Interviewer: What chemical problem does small, acid-soluble spore protein N from Thalassobacillus pose for a minibinder?

Designer: Its helices expose a hydrophobic strip bordered by acids and amides, so a binder must cover the strip while accommodating its polar edges. All structures and binding effects here come from a prediction model, not laboratory measurement.

Interviewer: The target sequence is: MSYYQNKQEAFQHASNKVNDAERTADDILMAIHEADYGTELAHLKEEVNQAYQQVEKALTVASEHQETQLKSYKEQLDKIRNQLL

The starting binder is: SSSSSSGSSSEEERILQILATLFMLQFKREAQNIRDNNENEEDEEEEEEIIEEIMKLFEQKVEKYKRTAEEKFPSEMVERVFSEMAKEFFSSL

Computed backbone of the complex, before any changes:
Amino acid sequence: MSYYQNKQEAFQHASNKVNDAERTADDILMAIHEADYGTELAHLKEEVNQAYQQVEKALTVASEHQETQLKSYKEQLDKIRNQLL
Amino acid sequence: SSSSSSGSSSEEERILQILATLFMLQFKREAQNIRDNNENEEDEEEEEEIIEEIMKLFEQKVEKYKRTAEEKFPSEMVERVFSEMAKEFFSSL
């Protein structure tokens, strides 16, 4: 298994998880005055935590260019996690 | 000083900050794709024009998202949260 393929795959998985969390945020905006708001908020907490974990995993194999972007994701996701606790 | 957030505007502001942060992450990924699609451009002046277009697109998307958010959140809160987000985005350029 090539070293470069693992980096690209890990980066893509982290990016996909960030995108999933973002889609959940759209659901929260639509649900803010609805009965299922609490369920969507709990889902967001899970999606953000999973995205954070995938970003951390990707950082272990990242190239220098990917590392800069992943560190930015990690910092922002960490802020969100702390606000959701 | 921390205030109780249960059923108050402080929890709403937290949620709005989270939504804004996630929006910024999505936009940064889209912006990187735009720059990558222009990798044949070696001219620094063209790169600056691409970045300027990205900044204008950011402002347009933020304004649209703010208008939607103002239907559900107080306008003062929306302005405060999105102003902070925009400052972070523009400082990172």

The first round combines S3I and A69M. What do those binder residues touch?

Designer: Loop residue S3 has no lasting contact, and A69, in helix 2, grazes target L29. The pair ranks higher and becomes the current lead. I3 stays unengaged, while M69 rests against L29 as binder L19, Y65 and T68 lose it. Methionine's hydrophobic reach may help, though neither substitution is isolated.

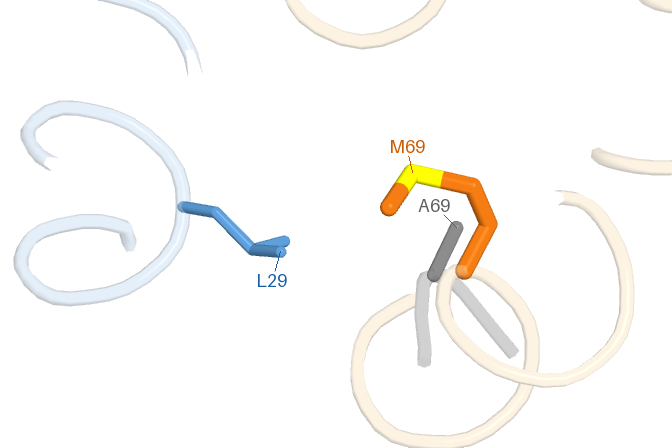
A69M beside target L29, with the old side chain gray, the new one orange and target residues blue. In every panel, a dashed line is a polar contact in that particular model; a bond that most other predictions lack is treated as absent in the text.

Interviewer: What about L22K with Q32N, both in helix 1?

Designer: L22 nestles among target A25, L44 and I80, and Q32 meets target Q69. Predicted affinity is far lower, with no reliable binding arrangement. Burying a charge among hydrophobic residues is the likelier problem.

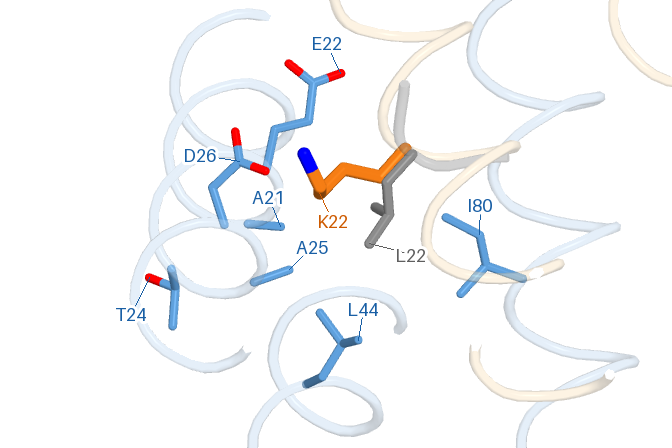
L22K with target A25, L44 and I80.

Interviewer: And R14Q with T21A, in the same helix?

Designer: R14 hydrogen-bonds to the target backbone at Q83 and L85. T21 lies against target Q76, K79 and I80 and hydrogen-bonds to Q83. The variant ranks far lower. Q14 retains only Q83, and A21 only I80, so both shorter side chains may weaken the hold on this helix.

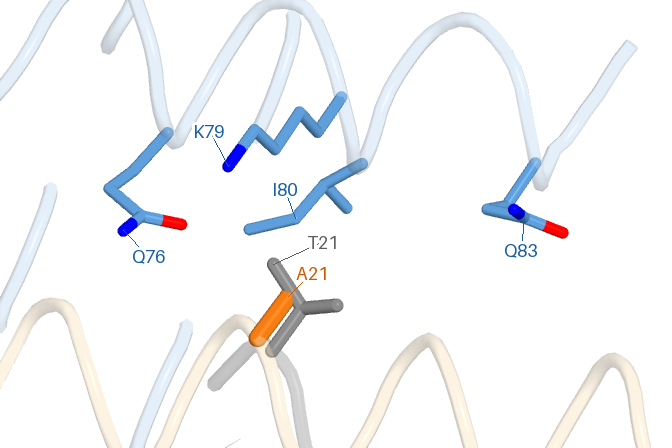
T21A with target Q76, K79, I80 and Q83.

Interviewer: How do R29L and D36K fare, further along helix 1?

Designer: R29 hydrogen-bonds to target N19, leans on Y73 and forms a salt bridge with E22, while D36 brushes target H65. The pair is predicted to be neutral, so the lead stays. The binder shifts, placing L29 against target A14, S15, V18 and Y73, and K36 against K7 and Q8. New packing may offset the lost polar bonds.

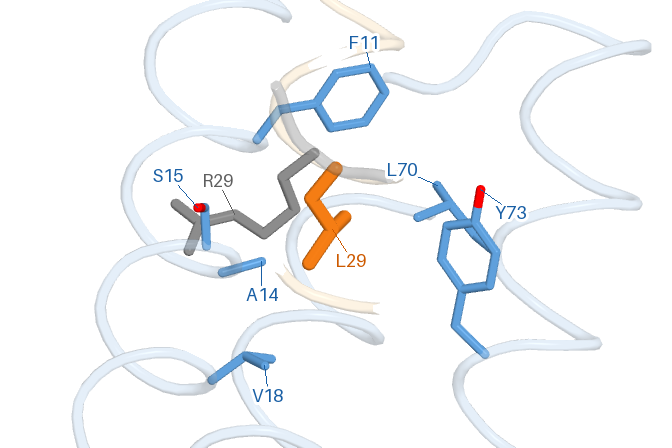
R29L near target A14, S15, V18 and Y73, with the old binder overlaid on the new pose.

Interviewer: What does R14F do alone?

Designer: It removes the arginine that bonds to the target backbone, and is predicted to diminish binding. F14 lies against target Q83 and L84, but its ring cannot donate hydrogen bonds, which probably explains the cost.

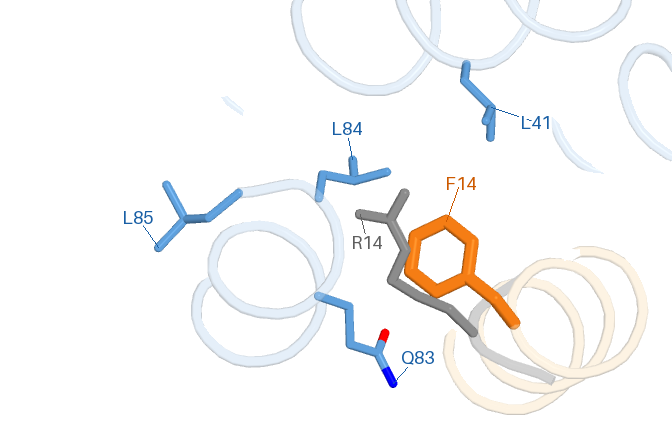
R14F with target Q83, L84 and L85.

Interviewer: Next, I15F with E88Q?

Designer: I15, in helix 1, contacts target I32 and Y37. E88, in helix 3, pairs with target K79 but also sits near the like-charged E75. The combination is predicted to be strongly deleterious, and its placement is uncertain. Crowding by the ring or loss of the salt bridge could be responsible.

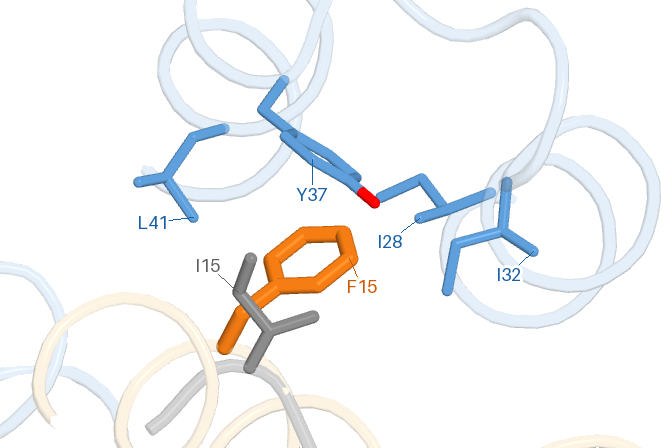
I15F with target I28, I32, Y37 and L41.

Interviewer: And L25N with R29N?

Designer: L25, midway along helix 1, touches target V18, E22, Y73, Q76 and L77, and R29 bonds to target N19 and E22. This ranks far lower, without a dependable pose. Short, polar asparagine probably covers leucine's site poorly, although the second substitution may contribute.

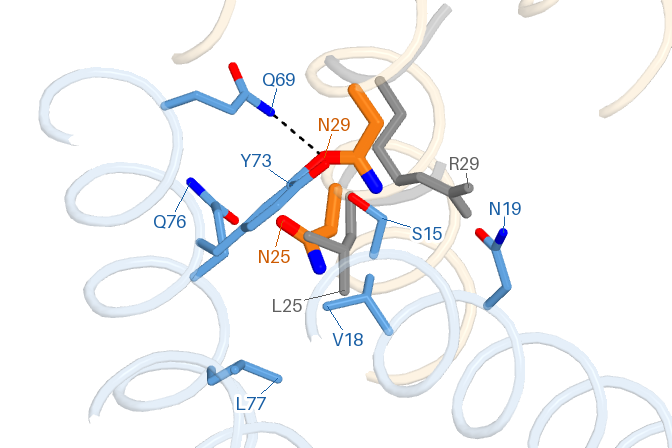
L25N and R29N with target V18, N19, Y73, Q76 and L77.

Interviewer: What about S4P, in the N-terminal loop?

Designer: S4 has no persistent partner on the target. Predicted affinity is essentially unchanged, and the substitution is not kept. Proline finds no partner either, so stiffening this spot seems irrelevant.

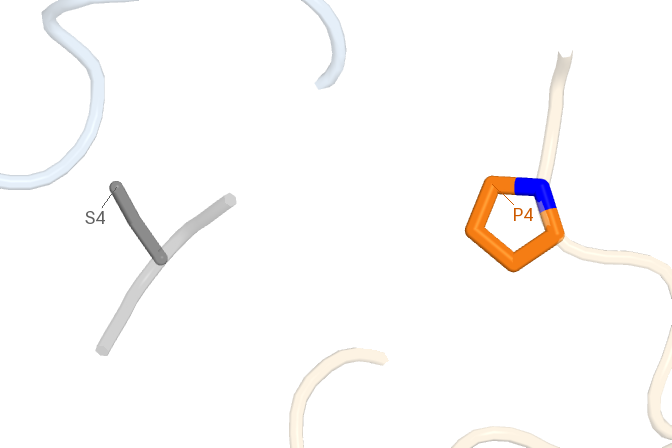
S4P with the old binder overlaid on the new pose and no target residue close enough to draw.

Interviewer: How about R14L with R29E?

Designer: These arginines bond to the target's C-terminal backbone and to its N19 and E22, respectively. Replacing both is predicted to destabilize the complex severely, and no trustworthy pose emerges. Leucine's side chain cannot hydrogen-bond, and glutamate may repel target E22.

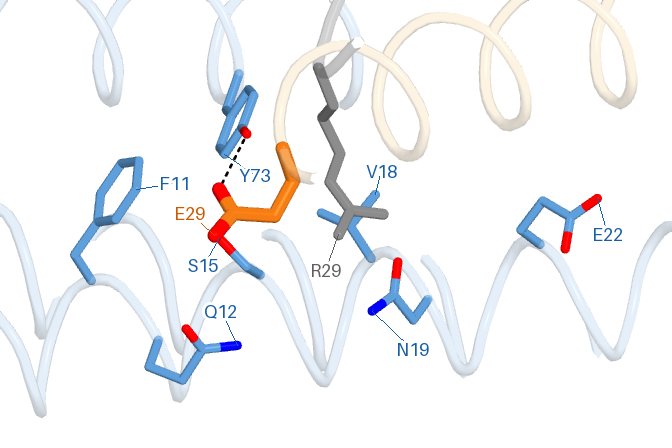
R29E with target V18, N19, E22 and Y73.

Interviewer: And G7M?

Designer: G7 is another loop residue without a steady contact. The substitution is predicted to be beneficial and joins the current lead. M7 reaches target I32 and Y37, plausibly extending hydrophobic coverage to the end of the strip.

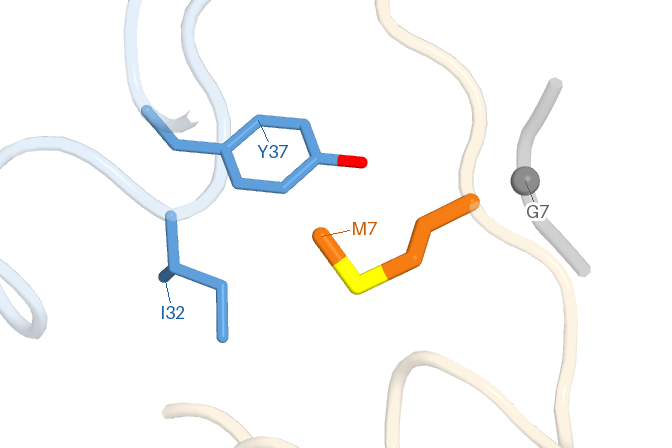
G7M with target I32 and Y37.

Interviewer: What happens when R14Q accompanies R29L?

Designer: R14 bonds to the backbone of target Q83, and R29 still engages target N19, E22 and Y73. The variant ranks far lower. The binder shifts, L29 again finds target A14, S15, V18 and Y73, and Q14 only skims Q83. Since R29L was tolerated alongside D36K, suspicion falls on R14Q, though the backgrounds differ.

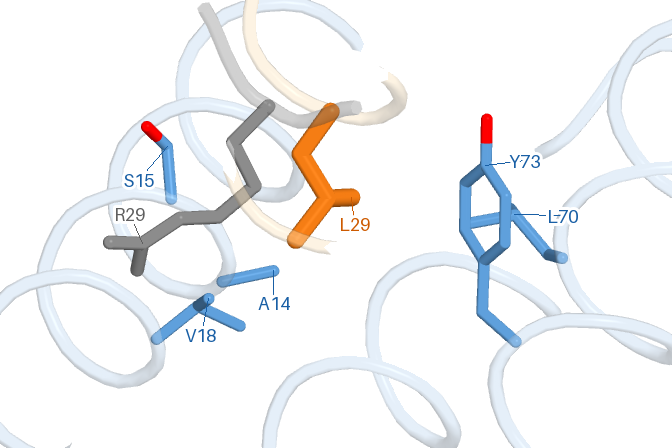
R29L near target A14, S15, V18 and Y73, with the old binder overlaid on the new pose.

Interviewer: And R14S by itself?

Designer: It replaces that same arginine at target Q83, and predicted affinity is lower. Serine makes no lasting contact. Taken with the other replacements, this suggests the position needs both length and hydrogen-bond donors.

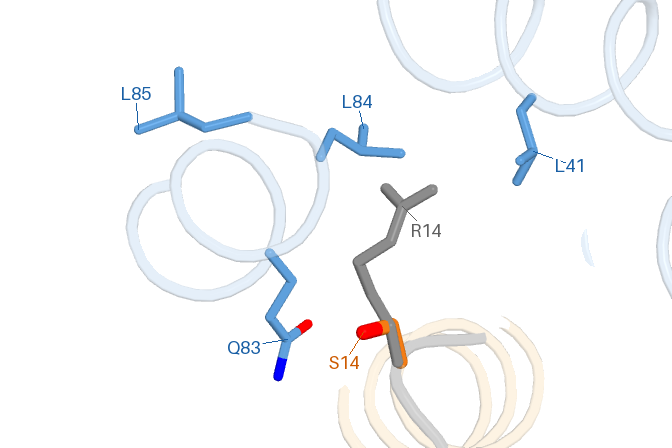
R14S with target Q83, L84 and L85.

Interviewer: What about L22F with Q26R?

Designer: L22 sits among target A25, L44 and I80, while Q26, a helical turn away, hardly reaches target E22. Together they are predicted to boost binding greatly, and both enter the current lead. F22 keeps leucine's partners and adds target A21 and E22. R26 forms salt bridges with target E22 and D26, while binder R29 trades target N19 for Q69 and a hydrogen bond to Y73. Fuller packing and complementary charge may both help, but their shares are unknown.

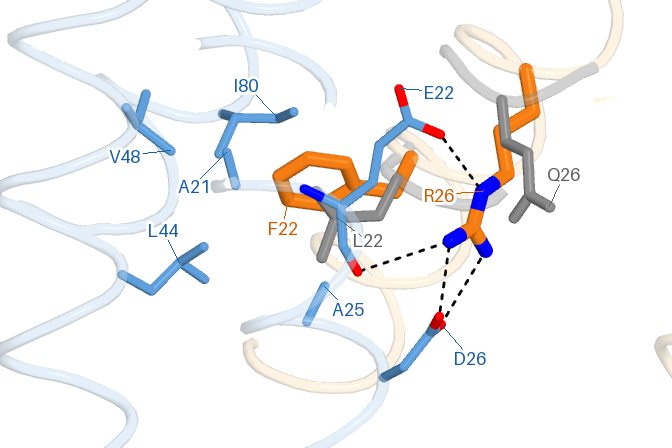
L22F and Q26R with target A21, E22, A25, D26, L44 and I80.

Interviewer: Then K28N with Q32N, in helix 1?

Designer: K28 lightly touches target Q69, S72, E75 and Q76, and Q32 grazes target T68 and Q69. The ranking hardly moves, so neither is kept. N32 hydrogen-bonds to Q69, N28 stays peripheral, and binder M24 loses target Q76. This polar edge appears tolerant, which further implicates L22K in its earlier pairing.

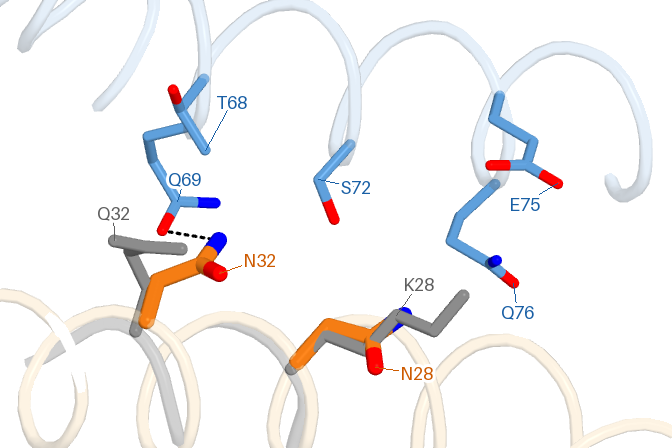
K28N and Q32N with target T68, Q69, S72, E75 and Q76.

Interviewer: And L19F with K28N?

Designer: L19, in helix 1, rests on target A25 and L29, and K28 skirts that polar edge. The predicted effect is neutral, leaving the lead in place. F19 adds target I28 and N28 hydrogen-bonds to target S72, but binder R14 loses a backbone bond to target L84 and M24 loses Q76. Gains and losses may cancel.

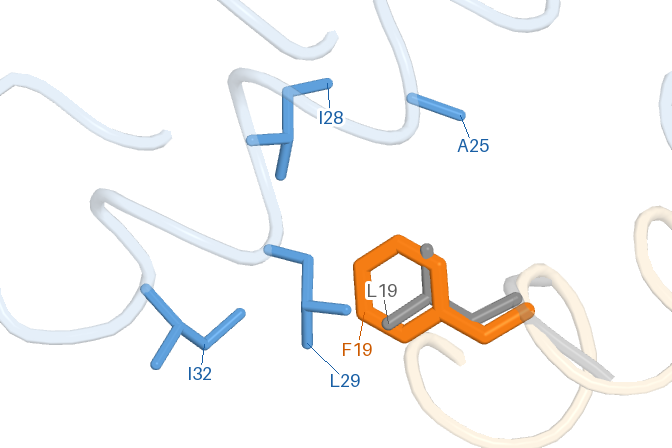
L19F with target A25, I28, L29 and I32.

Interviewer: What does L19F do without a partner?

Designer: Replacing only the leucine on target A25 and L29 leaves predicted affinity about level, and the lead stands. The ring also reaches target I28 and I32, while binder R14 again loses its bond to L84. Broader contact need not improve the overall fit.

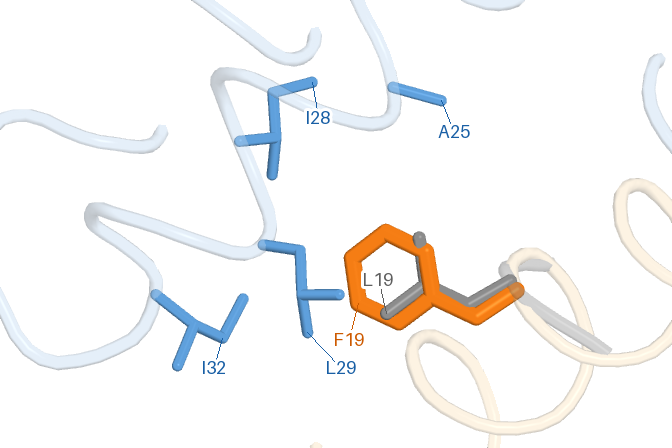
L19F alone, with target A25, I28, L29 and I32.

Interviewer: And S4P with L19F?

Designer: S4 is unengaged, and L19 covers target A25 and L29. This ranks alongside the lead without replacing it. P4 stays free and F19 adds target I28, while binder R14 loses its L84 bond and F73 loses target I32. It looks like another even exchange.

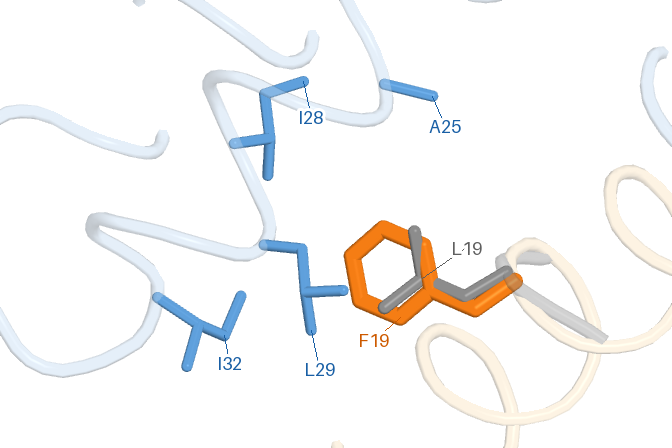
L19F in the variant with S4P, near target A25, I28, L29 and I32.

Interviewer: Which design ranks highest overall?

Designer: The one carrying S3I, G7M, L22F, Q26R and A69M. It ranks far higher than the start, with a confidently predicted interface.

Its sequence is: SSISSSMSSSEEERILQILATFFMLRFKREAQNIRDNNENEEDEEEEEEIIEEIMKLFEQKVEKYKRTMEEKFPSEMVERVFSEMAKEFFSSL

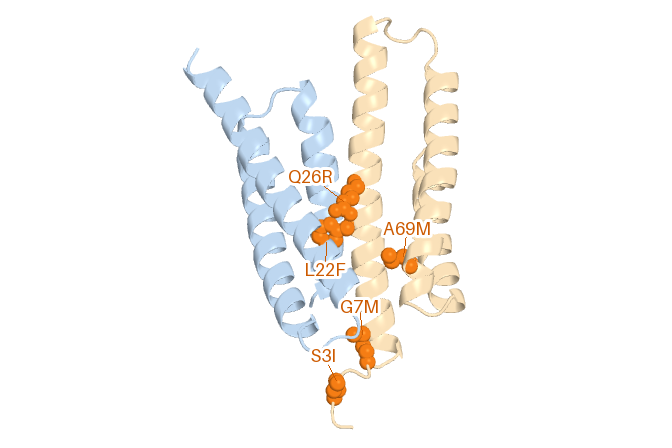
The final complex, with the target pale blue, the binder pale orange and side chains that differ from the start as orange spheres.

Interviewer: So what does this target want from a binder?

Designer: The predictions favor a hydrophobic face on helix 1, with I15, L19, F22 and L25 along the target's strip and methionines at binder positions 7 and 69 extending the coverage. At the edges, they favor long hydrogen-bond donors and complementary charges: binder R14 at the target's C-terminal backbone, and R26 and R29 near its acidic E22. Binder T21 and E88 are worth retaining, although each changes only in a pair.

Replacing R14 is disfavored in every form tried. Lysine at 22, asparagine at 25, glutamate at 29 and phenylalanine at 15 also look best avoided, on evidence from paired substitutions. Binder positions 4, 28 and 32 tolerate the changes tried, and extra bulk at 19 brings no predicted gain.